# A nanobody against a helix and strand surface of prefoldin subunit 6

A surface that mixes charged side chains, hydrophobic side chains and exposed backbone poses an awkward problem: a binder must cover the greasy parts while compensating every polar group it takes out of water. The site studied here, on prefoldin subunit 6 from Chlorophyta, was of this kind, and the binder was a nanobody (VHH). All structures and binding outcomes below were computed, and none came from an experiment.

Target sequence: MADPKLKALEQSLQAEADGLKSLEREGQRAQQAQQQFIQQQNENQMVLKELETLEDDNGVYKLVGPVLIKQDLVEARSNVKKRLELISGELSRIDSQLKNLSKEGQRKQQQGMKLQQELQRLQQSSRQ

Starting nanobody: DVQLVESGGGLVQPGGSLRLSCAASGDTSGINLYGWYRQAPGKQRELVATITSNGGTNYADSVKGRFTISRDNAKNTVYLQMNSLRPEDTAVYYCNAKVLRLGGIIIEYWGQGTLVTVSS

A model of the two together, with the target as the first chain:
């Protein structure tokens, strides 16, 4: 006959393991998004640096469909700076998400170890 | 940043030929259009020839049939072959590049110019 305490403990251990796998998948997706935003940040920083070296006799244009529209250099710089602010906000949000996932993962690992130790104790006792 | 450096200017007799070169350096991956412009004393800068990334060319009427624009993508260099030169071709010739950057931004760069003098 199966021990009800042993079966319940096995189910709890499986739930913690499943939860850890879910946190790992969420963390991987967050890290992938983080890398994409870092890439966008680097690319936009390079564009801003280039715009900041220009003088008024350099032309800056925006391509709208097939048409080039002359663009004010100060406004072009401002638009890139605003885009960088949005990217920075997204990176901060992802950093907080990763920290929370790490804390949750640590808790589940610790609980999983406790459950494994208890399971081992119950298995040893039923052998007597 | 893109830097454009022209070379090949000089003094030549009417009917002669010159080949101008423009070497592009820096972040050249987005160059969409090269152009040659010229400015004669007391005149406004005028378009001479353009070449697209696809090899399409365009010429001012005053140089058509005499000048040829070409490019070497491996060397990031654009050329202007000038044949049957006339005194009215005397000018400072400028290389121009329009470069596509992230977000649909196009940045225009100019070289410092090379002097072409057509005189006896």
């Amino acid at each position: 006959m199966a021990d009800p305490k042993l079966k319940a403990l096995e189910q709890s251990l499986q739930a913690e393991a499943d939860g850890l796998k879910s946190l790992e998948r969420e963390g991987q997706r967050a890290q992938q998004a983080q890398q994409q935003f870092i890439q966008q940040q680097n690319e936009n920083q390079m564009v801003l640096k280039e715009l900041e070296t220009l003088e008024d006799d350099n032309g800056v244009y925006k391509l709208v469909g097939p048409v080039l529209i002359k663009q004010d250099l100060v406004e072009a710089r401002s638009n890139v700076k605003k885009r960088l602010e949005l990217i920075s906000g997204e990176l901060s949000r992802i950093d907080s998400q990763l920290k929370n996932l790490s804390k949750e993962g640590q808790r589940k690992q610790q609980q999983g170890m406790k459950l494994q130790q208890e399971l081992q104790r119950l298995q040893q006792s039923s052998r007597q | 940043d893109v830097q454009l450096v022209e070379s090949g200017g000089g003094l030549v007799q009417p009917g002669g030929s010159l080949r101008l070169s423009c070497a592009a350096s820096g972040d050249t991956s987005g160059i969409n259009l090269y152009g040659w412009y010229r400015q004669a004393p007391g005149k406004q800068r005028e378009l001479v020839a353009t070449i697209t990334s696809n090899g399409g060319t365009n010429y001012a009427d005053s140089v058509k049939g005499r000048f040829t624009i070409s490019r070497d993508n491996a060397k990031n260099t654009v050329y202007l072959q000038m044949n049957s030169l006339r005194p009215e071709d005397t000018a400072v010739y400028y290389c121009n590049a329009k470069v596509l950057r992230l977000g649909g931004i196009i940045i225009e760069y100019w070289g410092q110019g090379t002097l072409v003098t057509v005189s006896s």

Residues are numbered sequentially along each chain, without an antibody numbering scheme. In the starting model, the binder's CDR3 loop made most of the contacts. Its backbone paired with the target's Gly59, Tyr61 and Leu63, while its side chains reached a helix bearing Glu43 and Glu50. Each variant was made from the incumbent, the best design up to that point.

## 1. L102F and Y109G

The predicted outcome of L102F with Y109G was a loss of binding. The binder's Leu102 had rested against target Glu43, while its Tyr109 had hydrogen-bonded to target Glu50 and lain against Leu54. The variant could not be placed reliably. Losing the tyrosine side chain was a plausible cause, but the two swaps were not separated, and neither was kept.

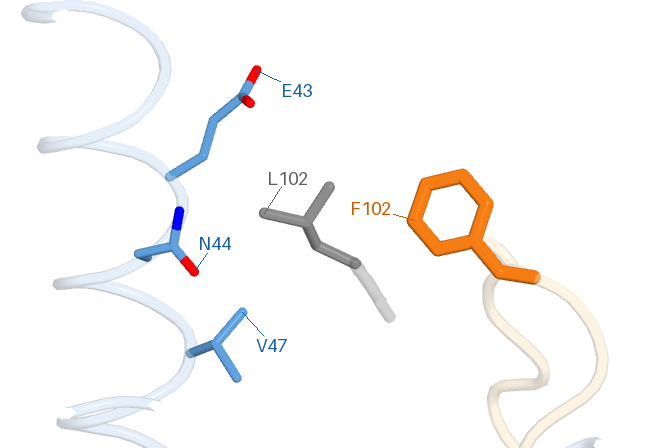
L102F near target Glu43, Asn44 and Val47, with the variant laid onto the earlier pose, the old side chain gray, the new one orange and target residues blue. Dashes in these pictures mark polar contacts in a single prediction; some don't hold up in repeat predictions, and the text doesn't count them.

## 2. E108H

The modelled affinity of the E108H variant came out behind the incumbent's. The binder's Glu108 had bonded through its backbone to target Asn58 and Gly59, and had leaned on Tyr61. Histidine offers the same backbone groups, and no dependable pose emerged, so the contacts did not explain the loss.

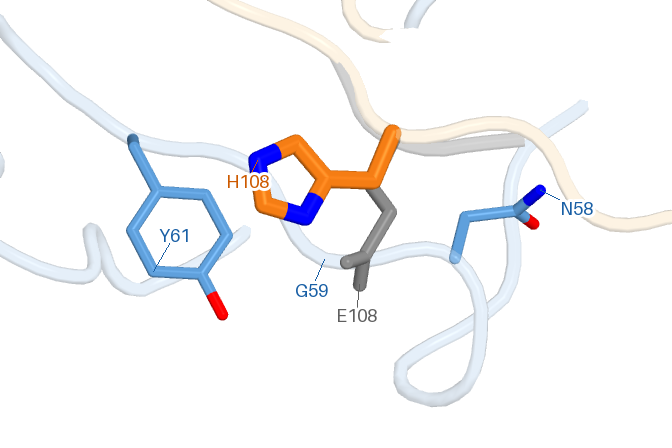
E108H beside target Asn58, Gly59 and Tyr61.

## 3. I105V and I107Y

Carrying I105V and I107Y, the nanobody was predicted to be a far weaker binder. Its Ile105 had only grazed the target, whereas its Ile107 had nestled among target Glu50, Leu51 and Leu54. The model found no convincing placement for the variant. Tyrosine may have been too bulky for that niche, although the valine could have contributed.

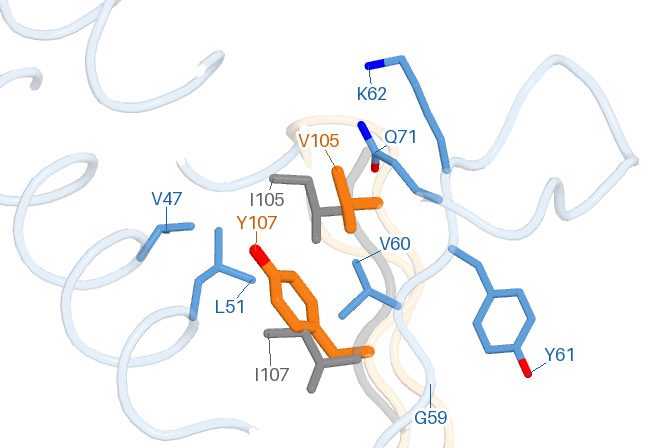
I107Y and I105V laid onto the earlier pose, near target Val47, Leu51, Val60 and Tyr61.

## 4. R101Y

Given R101Y, the model expected diminished binding. The binder's Arg101 had formed a salt bridge with target Glu50, which a neutral tyrosine cannot reproduce. The variant's pose was uncertain, but this lone swap suggested that the charge pair mattered. The starting design remained the incumbent.

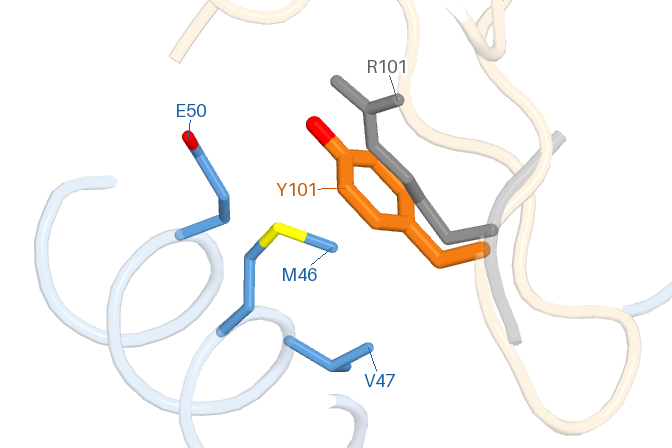
R101Y beside target Met46, Val47 and Glu50.

## 5. L102M and E108G

The computed effect of L102M with E108G on target engagement was an improvement. The binder's Met102 lay against target Glu43, as leucine had. Its Gly108 kept the backbone hydrogen bonds to target Asn58 and Gly59 but gave up the contact with Tyr61. Elsewhere, binder Ile105 reached target Leu51, and binder Gly103 lost its backbone bond to target Lys62.

Removing a carboxylate near an acidic surface may have helped, though neither swap could be credited alone. Both were carried forward.

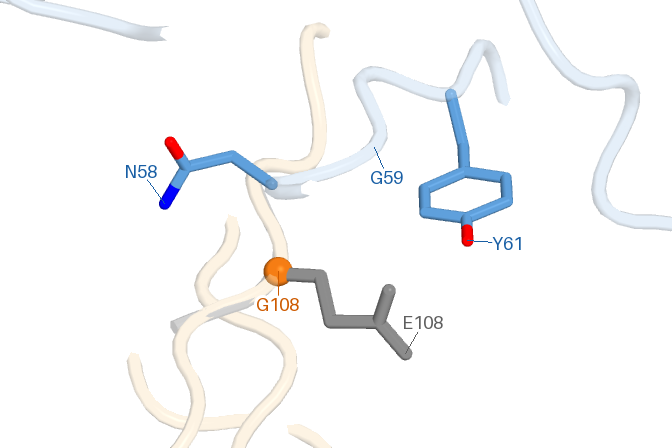
E108G beside target Asn58, Gly59 and Tyr61.

## 6. G104D and G108Y

Set against the incumbent, the variant with G104D and G108Y fell behind in predicted affinity. The binder's Gly104 had only brushed the target in the incumbent, whereas Asp104 made a backbone bond with target Leu63 and a salt bridge with Arg83. Binder Tyr108 kept that position's backbone bonds and touched target Tyr61.

However, binder Lys98 lost contact with target Tyr61 and Leu68, and binder Asp1 lost its backbone bond to target Glu50. Those losses may have outweighed the gains, and the swaps were dropped.

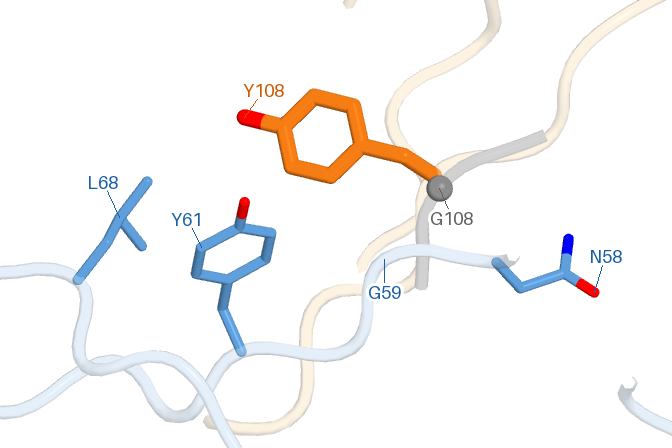
G108Y beside target Asn58, Gly59, Tyr61 and Leu68.

## 7. M102D

With M102D, the nanobody was expected to bind more weakly than the incumbent. The binder's Asp102 still touched target Glu43, but it put a negative charge beside another where methionine had been neutral. Repulsion was the likeliest explanation, and methionine stayed.

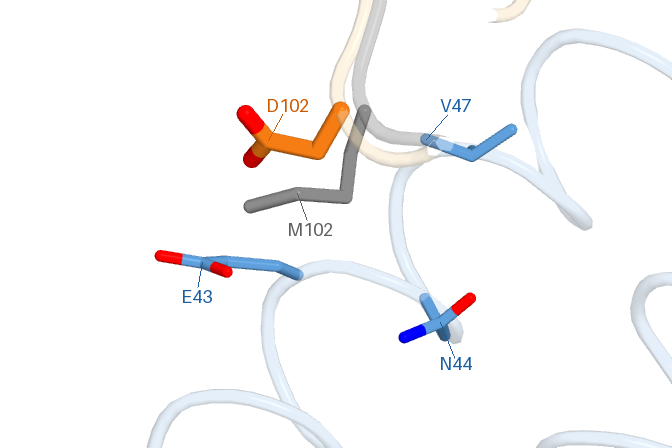
M102D beside target Glu43, Asn44 and Val47.

## 8. N32I and I106V

Given N32I and I106V, the model anticipated improved binding. Binder position 32, in CDR1, had no consistent contact with the target before or after. In CDR3, Val106 preserved isoleucine's backbone bond with target Tyr61 and its packing against Tyr61 and Leu68. Binder Leu100 gained contact with target Leu63, while binder Ile105 eased off target Leu51.

The smaller valine may have let the loop settle differently, but an indirect effect of the CDR1 swap was also possible. Both entered the incumbent.

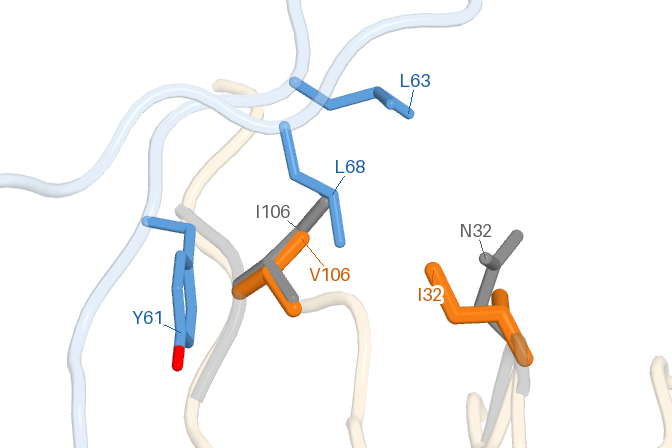
I106V and N32I, shown with target Tyr61, Leu63 and Leu68.

## 9. M102Y

The predicted result of M102Y was a gain in binding. The binder's Met102 had by now been touching both Glu43 and Asn44 of the target, and Tyr102 kept the same partners. A broad ring with a polar hydroxyl may have covered this polar stretch of helix better than a flexible thioether. The swap was made alone, so the gain belonged to it, and it was retained.

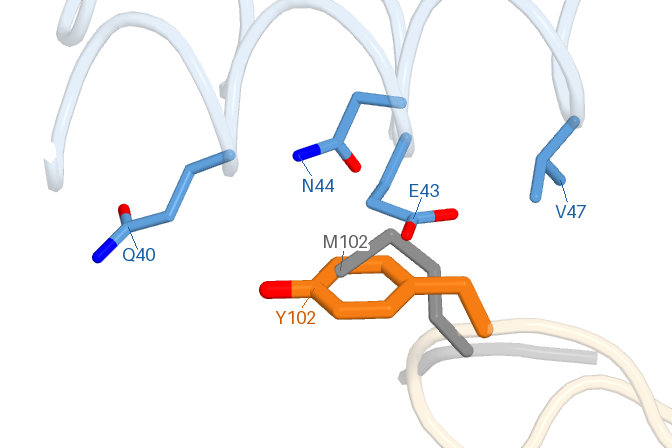
M102Y beside target Gln40, Glu43, Asn44 and Val47.

## 10. I105V and I107Y

On this incumbent, the computed affinity with I105V and I107Y came out far behind. The binder's Ile105 had been marginal, and its Ile107 had still sat against target Glu50, Leu51 and Leu54. The variant adopted a different pose, in which neither new residue held a steady contact. As in variant 3, a poor fit of the tyrosine seemed likely but was not isolated, and the pair was rejected.

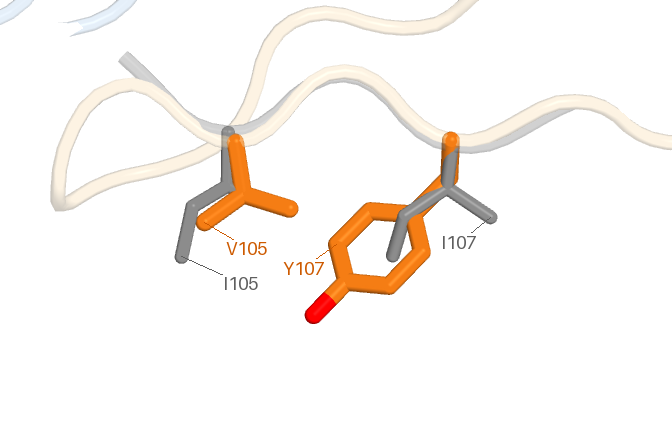
I107Y and I105V, with the earlier binder laid onto the variant's pose.

## 11. R101N and Y109H

Bearing R101N and Y109H, the nanobody was modelled as a much weaker binder. Its Asn101 touched target Val47 in place of arginine's salt bridge to Glu50. Its His109 only skimmed target Glu50 and Asn58, losing tyrosine's hydrogen bond to Glu50 and contact with Leu54. Binder Asp1 also lost a hydrogen bond to target Thr53. Stripping these partners from target Glu50 together could explain the size of the drop, and the incumbent stood.

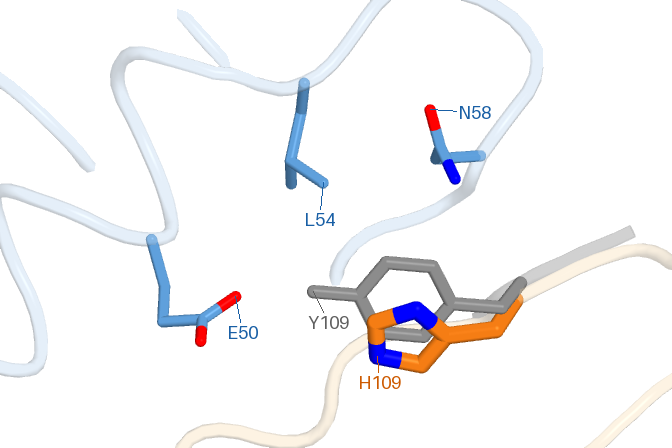
Y109H beside target Glu50, Leu54 and Asn58.

## 12. G103Q and Y109L

With G103Q and Y109L, the model expected reduced binding. The binder's Gly103 had lacked a steady contact, whereas Gln103 bonded through its backbone to target Lys62 and lay against Arg83. Binder Leu109, however, could not hydrogen-bond to target Glu50 and scarcely reached Leu54. Binder Tyr102 also traded target Asn44 for Val47, and binder Asp1 let go of target Thr53. The new contacts apparently did not repay these losses, and neither swap was kept.

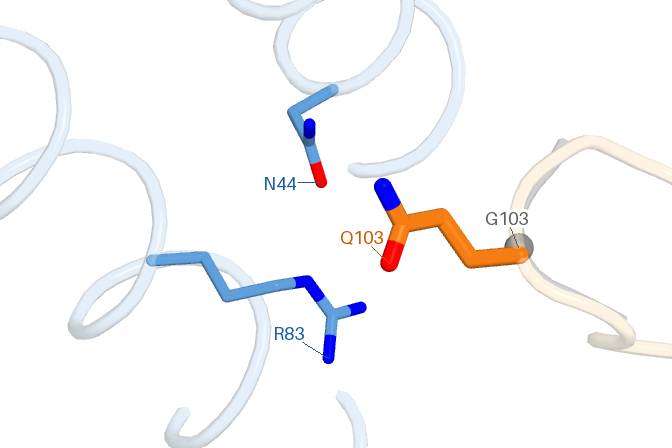
G103Q beside target Asn44 and Arg83.

## 13. L100V and R101E

The computed outcome of L100V with R101E was a large loss. The binder's shorter Val100 hardly reached target Leu63, on which leucine had rested. Its Glu101 lost the salt bridge to target Glu50 and merely grazed Val47. Binder Tyr109 came off target Leu54, and binder Asp1 off target Thr53. Charge reversal was the main suspect, consistent with the other replacements of the arginine, though the valine may have added to the damage. Both were discarded.

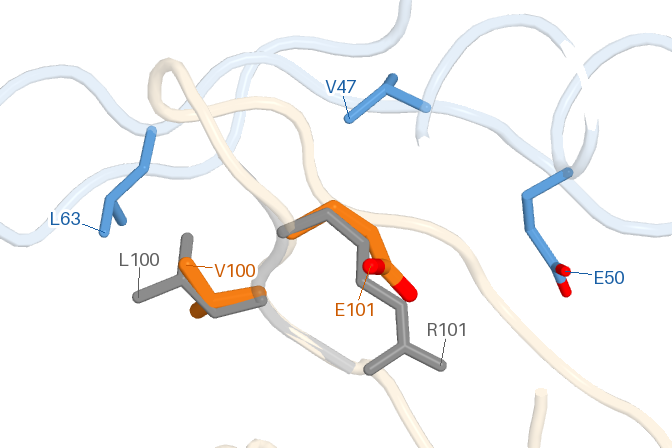
R101E and L100V near target Val47, Glu50 and Leu63.

## 14. G104Y and V106I

In predicted affinity, the variant with G104Y and V106I trailed the incumbent by a wide margin. The binder's Tyr104 hydrogen-bonded to target Asn44 and touched Val47 and Arg83, but glycine's backbone bond with Leu63 was gone. Binder Ile106 kept valine's contacts. Nearby, binder Leu100 left target Leu63, binder Tyr102 shifted from target Asn44 to Met46 and Val47, and binder Ile105 also met Val47.

Since isoleucine had served at position 106 earlier, the bulky tyrosine more likely displaced the loop. The incumbent was unchanged.

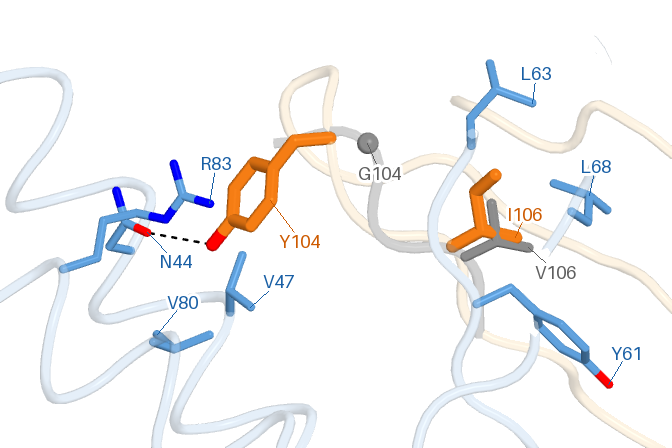
V106I and G104Y among target Asn44, Val47, Tyr61, Leu63, Leu68 and Arg83.

## 15. V99S and Y102V

Carrying V99S and Y102V, the nanobody was predicted to bind less well. Binder position 99 had no steady target contact with either residue. Binder Val102 still touched target Glu43 and Asn44, and binder Arg101 gained contact with target Val47, but the binder's Tyr109 and Asp1 lost target Leu54 and Thr53, respectively. Valine may have covered less of the helix, or serine may have altered the loop's support. Neither was kept.

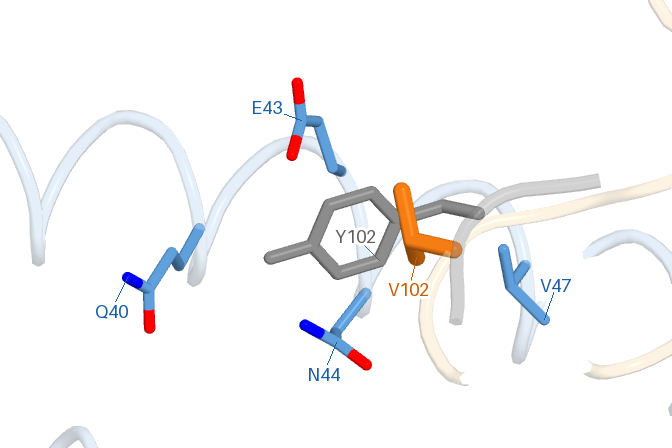
Y102V beside target Gln40, Glu43, Asn44 and Val47.

## The resulting design and the target's preferences

The best design was variant 9, which differed from the start by N32I, L102Y, I106V and E108G. It was predicted to bind far better than the starting nanobody, with a confidently modelled interface.

Final nanobody: DVQLVESGGGLVQPGGSLRLSCAASGDTSGIILYGWYRQAPGKQRELVATITSNGGTNYADSVKGRFTISRDNAKNTVYLQMNSLRPEDTAVYYCNAKVLRYGGIVIGYWGQGTLVTVSS

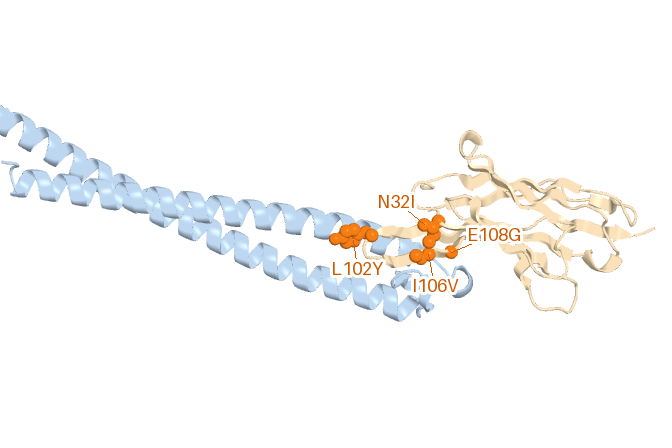
The whole final complex, with the target pale blue, the binder pale orange and side chains that differ from the start as orange spheres.

The predictions favored a CDR3 whose backbone at positions 104, 106 and 108 paired with target Leu63, Tyr61 and Gly59. The best design used small residues there: glycine, valine and glycine. Around this pairing, binder Lys98 covered target Tyr61 and Leu68, binder Leu100 reached target Leu63, and the binder's aliphatic Ile107 fitted against target Leu51 and Leu54. On the helix, the predictions favored serving target Glu50 with both a positive Arg101 and a hydrogen-bonding Tyr109, and covering target Glu43 and Asn44 with a large, neutral Tyr102.

They disfavored acids at binder positions 101 and 102. Every variant that replaced the binder's Tyr109, or put tyrosine at 104 or 107, also fared worse, although those swaps always came with another. Extra contacts were a poor bargain when they came at the expense of this core.